The target is a putative endonuclease from Bacteroidota.

Target sequence: MFCVYVLYSFSAKRLYTGMTSDLITRFKFHNEKSTKGHTIRYRPWYCIHVEFFSTKSEALLREKELKSGKGRDWIKSNIIPQYL

Starting antibody Fv, each chain numbered sequentially: VH: QVQLVQSGAEVKKPGSSVKVSCKASGGFFIGSIFSWVRQAPGQGLEWMGGINPELRTANYAQKFQGRVTITADESTSTAYMELSSLRSEDTAVYYCARTEPPLTDIAFWGQGTLVTVSS VL: DIQMTQSPSSLSASVGDRVTITCRASQSNDYGLNWYQQKPGKAPKLLIYADDRLESGVPSRFSGSGSGTDFTLTISSLQPEDFATYYCQQEYNDILTFGQGTKVEIK

The predicted pose of the binder on its target:
């Protein structure tokens, strides 16, 4: 099982889109396990959107879509407002 | 304590291939993205491609598509870059670089590997 | 894909000068712009990440600013050790792109 996820930093107003087979470990890494303190301004990162796929290729295609300009606009218009 | 140690300099003939290794120590290997950046003499930095070791997904700059292969071996914490069909223009220092998502900066660089392509 | 254009390509300056280097991206990007310093024979060194964040151990005379497509690296008072080449970089759709570099030389 593969997961495409979107992180948002409310303090920095920044998005990150990624893909993983272990969302919980990956989320902890993004917030806790980075090797230097240069990330602290943008923490915490909140997982605001997830999509699940049975195949790696489907997940990769969707990750590319969400990382595109159109995908970022969709997230800003349809997902982020749910948290404001 | 994060280190990236690359294999030594190489001299290659046109038409051959080179494979450069980058051994990572410290940090979380499968949580990172490993990239390769080259620099020809007197020139700027040029990203060649990168790999996500968790998913073994690699992506490449358009210029190098078809000539470069980037791989990772989690068991040895080592990333590799292989460049084929070498030309004199491929003479450069090749750097291994490590980023830690969600940030996109390269805080960790290898020492560089000089590859010289000459007849 | 994103194109990154630095200005100027080179500059000459004296110790104590205020130096500014600009970087323009062909598209706006939410992932942050990074700045590096490189001295001859050495790997690049991260100075500024996420547009304006100072990397640990980097002197406070370095600062980053800008947003959207236009970014600036500033050295408030140039020191002898700052003569180097500077690069901007960002990521777009898993592609990393560097500016062409700005060489800062002694006047």
């Amino acid at each position: 099982m593969f997961c495409v996820y979107v992180l948002y930093s409310f303090s920095a107003k920044r998005l990150y889109t990624g893909m993983t087979s272990d969302l919980i470990t990956r989320f902890k890494f993004h917030n806790e396990k980075s090797t230097k303190g240069h990330t602290i301004r943008y923490r915490p990162w909140y997982c605001i959107h997830v999509e699940f796929f049975s195949t790696k290729s489907e997940a990769l295609l969707r990750e590319k879509e969400l990382k595109s300009g159109k995908g970022r606009d969709w997230i800003k218009s349809n997902i982020i407002p749910q948290y404001l | 304590q994060v280190q990236l140690v690359q294999s030594g300099a190489e001299v290659k003939k046109p038409g051959s291939s080179v494979k450069v290794s980058c051994k990572a120590s410290g940090g979380f290997f499968i949580g990172s993205i490993f990239s390769w950046v080259r620099q020809a003499p007197g020139q700027g930095l040029e990203w060649m491609g990168g790999i996500n070791p968790e998913l073994r997904t690699a992506n490449y700059a358009q210029k190098f598509q078809g000539r470069v292969t980037i791989t990772a071996d989690e068991s040895t914490s080592t990333a590799y870059m292989e460049l084929s069909s070498l030309r004199s223009e491929d003479t450069a220092v090749y750097y291994c670089a490590r980023t830690e998502p969600p940030l996109t900066d390269i805080a960790f660089w290898g020492q560089g590997t000089l590859v010289t392509v000459s007849s | 894909d994103i194109q990154m254009t630095q200005s100027p390509s080179s500059l000459s300056a004296s110790v104590g000068d205020r130096v500014t280097i600009t970087c323009r991206a062909s598209q706006s990007n939410d992932y942050g712009l990074n700045w590096y310093q490189q001295k001859p024979g050495k790997a690049p060194k991260l100075l500024i990440y996420a547009d304006d964040r100072l990397e640990s151990g980097v002197p406070s005379r370095f600062s980053g600013s800008g947003s959207g497509t236009d970014f600036t690296l500033t050295i408030s008072s140039l020191q002898p050790e700052d003569f180097a080449t500077y690069y901007c970089q960002q990521e777009y759709n898993d592609i990393l792109t560097f500016g062409q570099g700005t060489k800062v030389e002694i006047k």

All structures and changes in binding described here are predictions, not measurements.

Q: Heavy F108 rests against target K36, and light G32 grazes target R14. What does heavy F108L + light G32A do?

A: Computed binding holds about level. Both new residues only brush those partners, and contacts elsewhere are traded. The ring at 108 seems dispensable here.

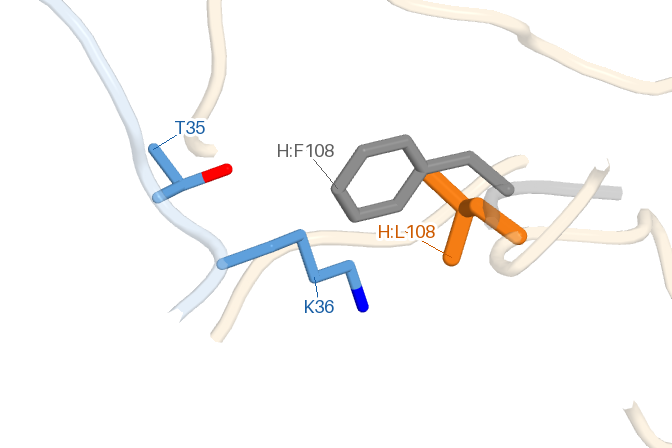
Heavy F108L near target T35 and K36, with the old side chain gray, the new orange and the target blue. The close-ups each come from a single predicted structure, whose polar contacts are dashed; a bond that most other predictions lack is treated as absent in the text.

Q: Heavy F28 touches target F29, and heavy E54 bonds to target T20, S21 and R26. Light R53 sits near target R41, and light D94 pairs with target K67. How does heavy F28Y + heavy E54G + light R53L + light D94R fare?

A: It ranks far worse, with no reliable pose. Removing two salt-bridging acids is a plausible cause, though no substitution is isolated.

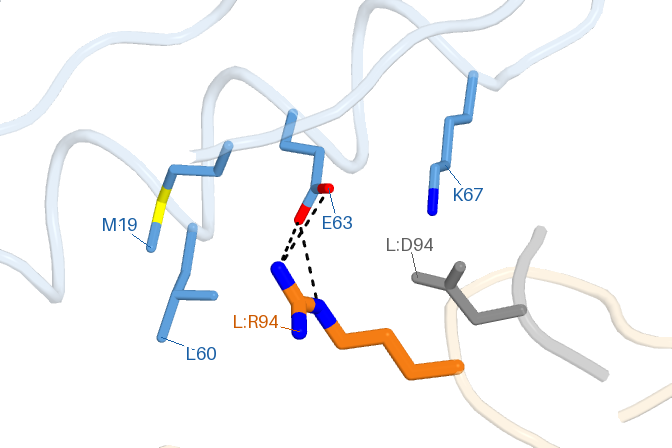
Light D94R with target M19, L60, E63 and K67.

Q: Heavy N52 grazes target M19 and R26, heavy L55 lies against target F2 and M19, and heavy R56 brushes target K56. What follows from heavy N52D + heavy L55F + heavy R56G + light R53F?

A: Computed binding goes down. The pose is uncertain, so contacts cannot explain the loss.

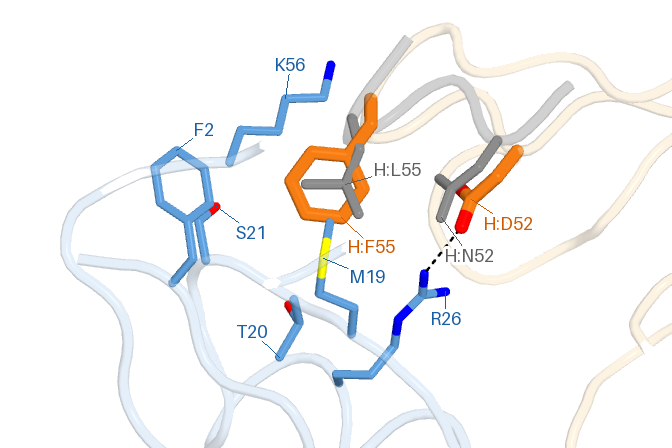
Heavy L55F and N52D near target M19, R26 and K56.

Q: Heavy E100 touches target F29 and hydrogen-bonds to target T35. What about heavy E100D + light R53K, which keeps both charges?

A: The ranking hardly moves. The shorter D100 loses those bonds and light K53 skims target Y42, suggesting that the T35 bonds contribute little.

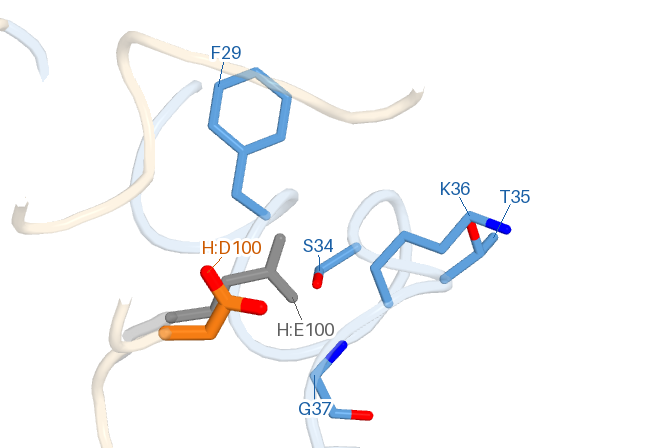
Heavy E100D near target F29, T35 and K36.

Q: Heavy T57 meets target L60, and light Y92 leans on target R72. What happens with heavy T57L + light G32P + light Y92F?

A: The variant ranks better and becomes the incumbent. Heavy L57 reaches target K56 as well as L60, light P32 still grazes target R14, and light F92 only brushes target G69. Light Y31 gains contacts with target K67 and R72. Leucine may cover the greasy helix surface better, but the credit is shared.

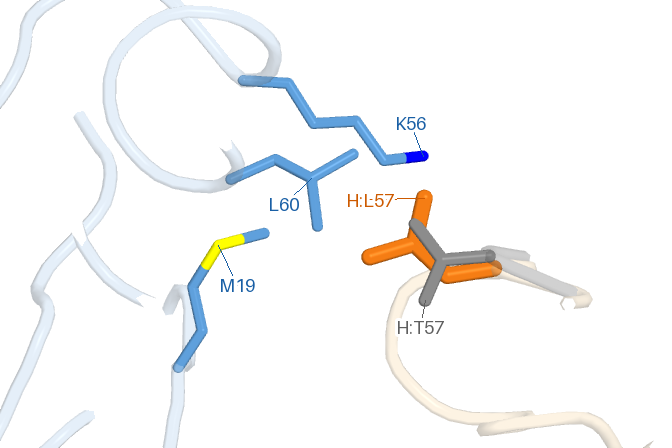
Heavy T57L with target M19, K56 and L60.

Q: Heavy I30 bonds through its backbone to target R26, heavy E100 to target T35, and heavy P102 nestles among target L7, Y16, H30 and W45. How does heavy I30D + heavy E100Y + heavy P102F compare?

A: Computed binding falls steeply, leaving no dependable pose. Phenylalanine may not fit the proline's niche, though the other substitutions could contribute.

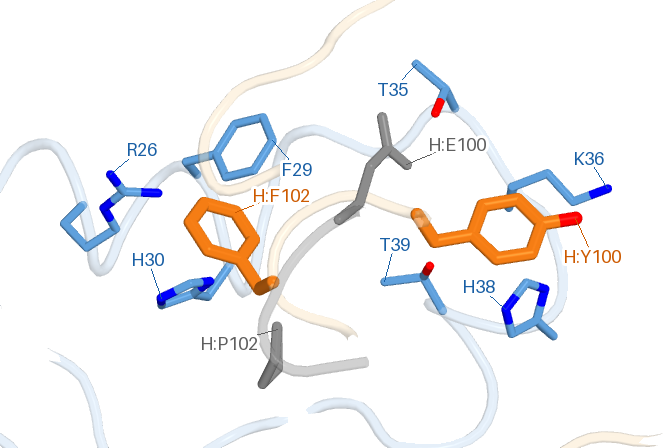
Heavy P102F and E100Y, laid onto the earlier pose, near target F29, H30 and T35.

Q: Light A50 sits against target Y42. What comes of heavy P102G + light A50I?

A: This ranks far worse, without a trustworthy pose. In CDR-H3, glycine gives up proline's rigidity and packing, while isoleucine may crowd target Y42. Either could be responsible.

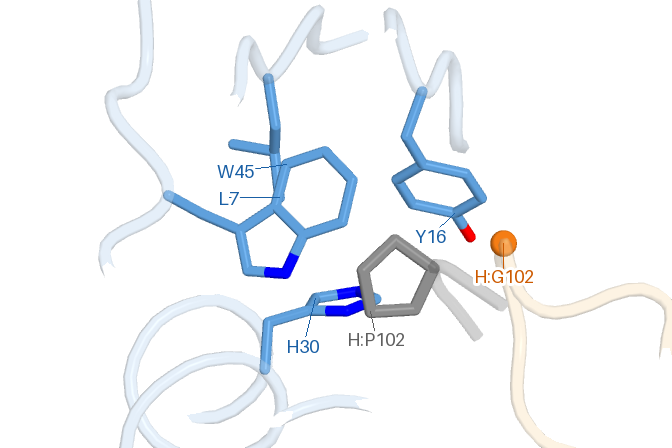
Heavy P102G with target L7, Y16, H30 and W45.

Q: Light D30 forms salt bridges with target R72 and K76, and light D51 with target R14. Where does heavy L57V + light D30I + light A50S + light D51T land?

A: Computed binding goes down. Light I30 lies against R72, light T51 has no lasting partner, and heavy V57 touches only target L60. Light S50 hydrogen-bonds to target R14 and Y42, apparently too little compensation for losing the acids on this basic surface.

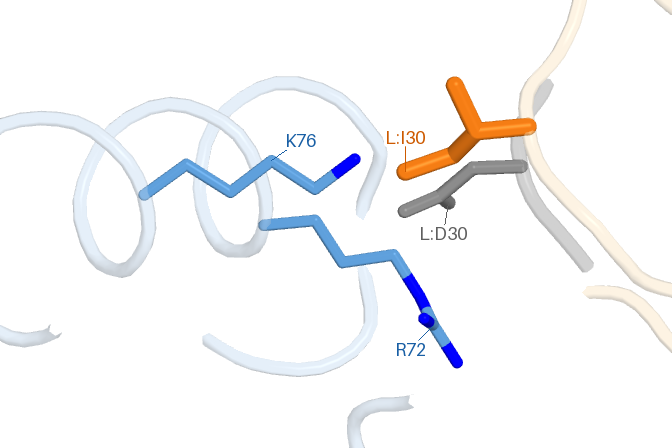
Light D30I with target R72 and K76.

Q: Heavy L57 covers target K56 and L60, and light D30 has its two salt bridges. What does heavy L57W + light D30W do?

A: It ranks far worse, and its placement is uncertain. The bulky rings may not fit, and the charge at light 30 is again gone.

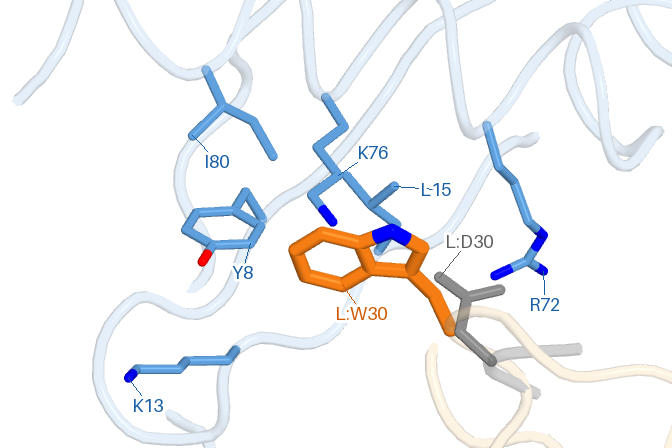
Light D30W near target L15, R72 and K76.

Q: Heavy L55 contacts target F2, M19 and T20, with a backbone bond to target K56. Light D30 and D51 face basic residues. What about heavy L55Y + light D30E + light D51G?

A: Computed binding drops sharply, with no credible pose. Keeping an acid at light 30 is insufficient here. Its extra length, the tyrosine's bulk or the lost bridge to target R14 could each matter.

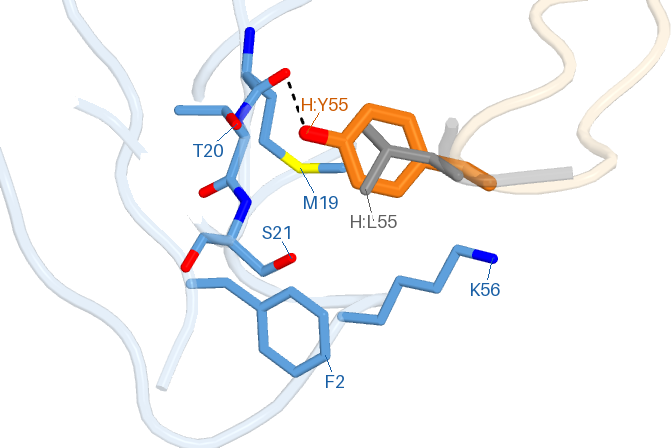
Heavy L55Y near target F2, M19, T20 and K56.

Q: Light N93 rests on target K67. How does heavy L55F + heavy L57T + light N93D fare, with position 57 back to threonine?

A: The variant ranks worse. Heavy F55 keeps leucine's contacts and adds packing with target K56, but heavy T57 touches only target L60, and light D93 merely skims target K67 and S68. Heavy L103 and D105 lose target H38. The ring may shift the fit, or the leucine at 57 may be missed.

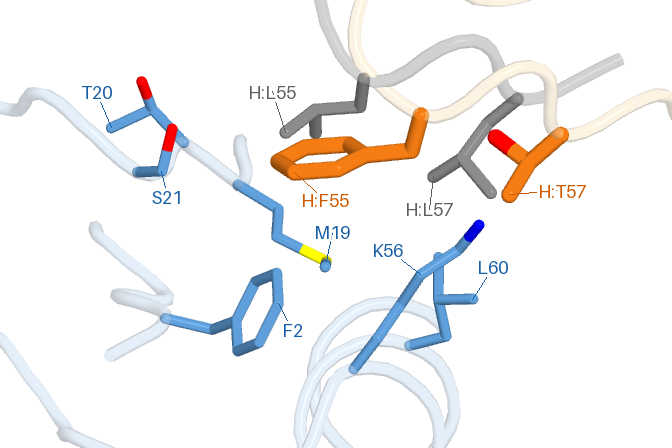
Heavy L55F and L57T near target M19, K56 and L60.

Q: Heavy N52 grazes target M19 and R26, and light F92 brushes target G69. What follows from heavy N52R + light F92Y?

A: Computed binding goes up, making this the incumbent. Heavy R52 forms a salt bridge with target E63 despite the nearby positive K67, and light Y92 hydrogen-bonds to the backbone of target G69. Since earlier progress came with the opposite swap at 92, arginine is the likelier contributor.

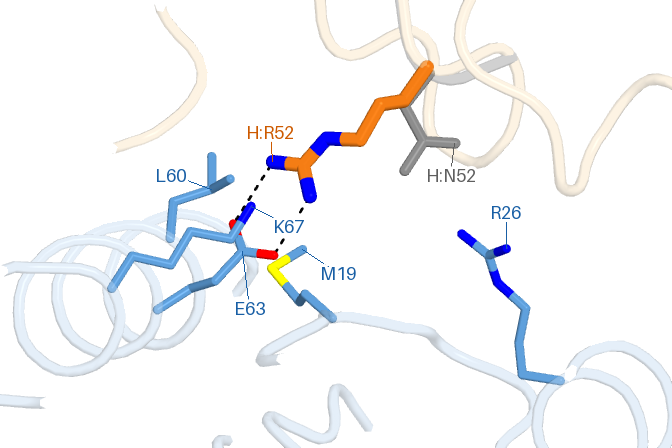
Heavy N52R with target E63 and K67.

Q: Heavy G27 grazes target T35 and light P32 target R14. Light Y31 engages target K67 and R72, and framework residue light Y49 lies against target Y42. What happens with heavy G27A + light Y31G + light P32A + light Y49N?

A: It ranks far worse. Light G31 only brushes R14, light N49 loses steady contact, and both alanines touch weakly. Removing the two tyrosines' broad surfaces probably explains much of the loss.

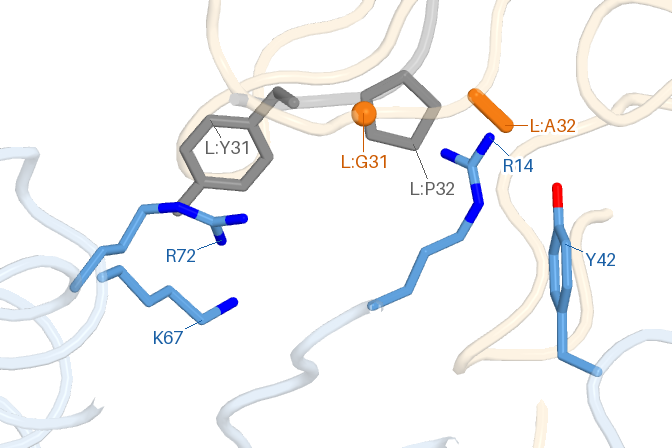
Light Y31G and P32A with target R14, Y42, K67 and R72.

Q: Heavy F108 now touches target T35 and H38, while light E55 has no stable partner. What does heavy F108Y + light E55Y do?

A: Computed binding is essentially unchanged. Heavy Y108 hydrogen-bonds to T35, and light Y55 and heavy L103 settle against target R41. These new contacts may just offset the lost packing on H38.

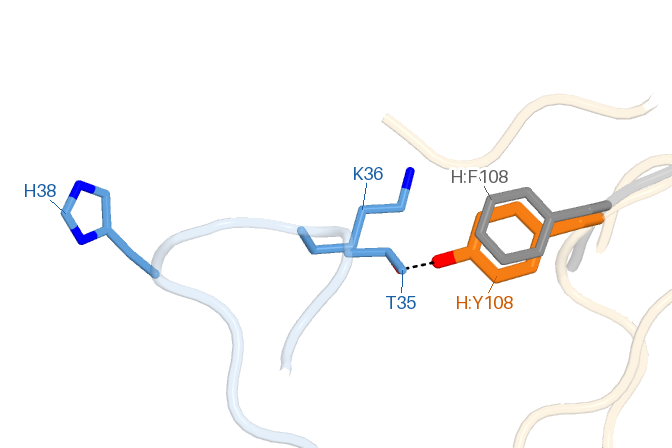
Heavy F108Y with target T35, K36 and H38.

Q: Heavy P53, heavy A107 and light E55 make no lasting target contact, and light N93 rests on target K67. How does heavy P53V + heavy A107I + light E55Y + light N93S compare?

A: It ranks better and takes over as incumbent. Heavy I107 fits against target H38 and R41, and light Y55 also meets R41. Heavy V53 stays out of contact, light S93 skims target K64 and K67, and heavy L57 no longer packs against target K56. E55Y brought no gain alongside F108Y, so isoleucine's added packing is a plausible, though unisolated, cause.

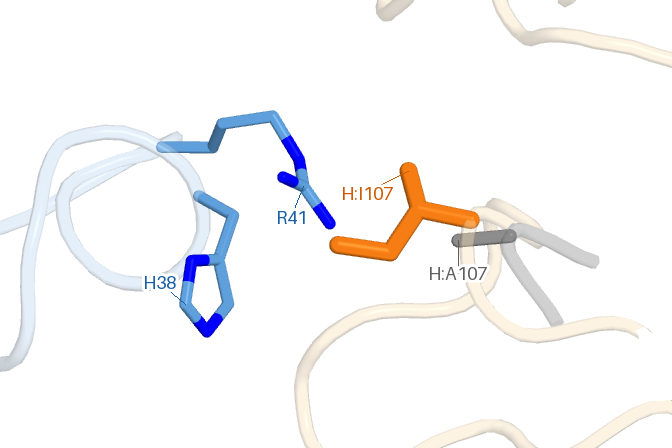
Heavy A107I with target H38 and R41.

This variant is the best overall, ranking far better than the start with a confidently predicted interface. It carries heavy N52R + P53V + T57L + A107I and light G32P + E55Y + N93S.

Final sequence: VH: QVQLVQSGAEVKKPGSSVKVSCKASGGFFIGSIFSWVRQAPGQGLEWMGGIRVELRLANYAQKFQGRVTITADESTSTAYMELSSLRSEDTAVYYCARTEPPLTDIIFWGQGTLVTVSS VL: DIQMTQSPSSLSASVGDRVTITCRASQSNDYPLNWYQQKPGKAPKLLIYADDRLYSGVPSRFSGSGSGTDFTLTISSLQPEDFATYYCQQEYSDILTFGQGTKVEIK

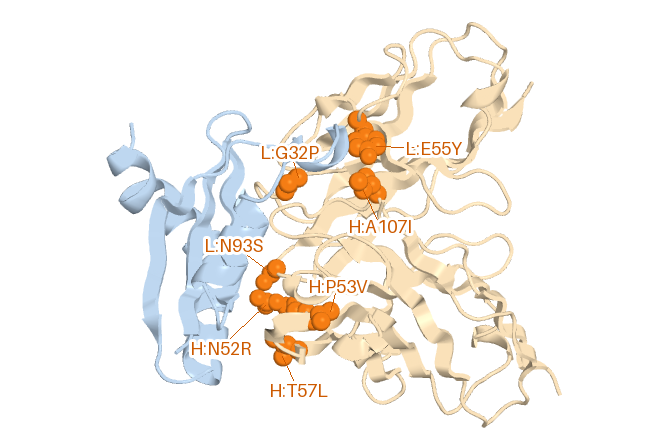
The final complex, target pale blue and binder pale orange, with side chains that differ from the start as orange spheres.

The predictions favor acids facing the target's basic residues: heavy E54 at R26, light D51 at R14, light D30 at R72 and K76, and light D94 at K67. Target E63 invites the opposite charge, supplied by heavy R52.

They also favor well-fitted nonpolar side chains: heavy P102 among target L7, Y16, H30 and W45, heavy L55 and L57 on target M19 and L60, and heavy I107 against target H38 and R41. Tyrosines suit light 31, beside target K67 and R72, and light 49, beside target R41 and Y42.

Although these substitutions were only tried in combination, the predictions argue against removing those acids or tyrosines, replacing heavy P102, or putting aromatic rings at heavy 55 and 57.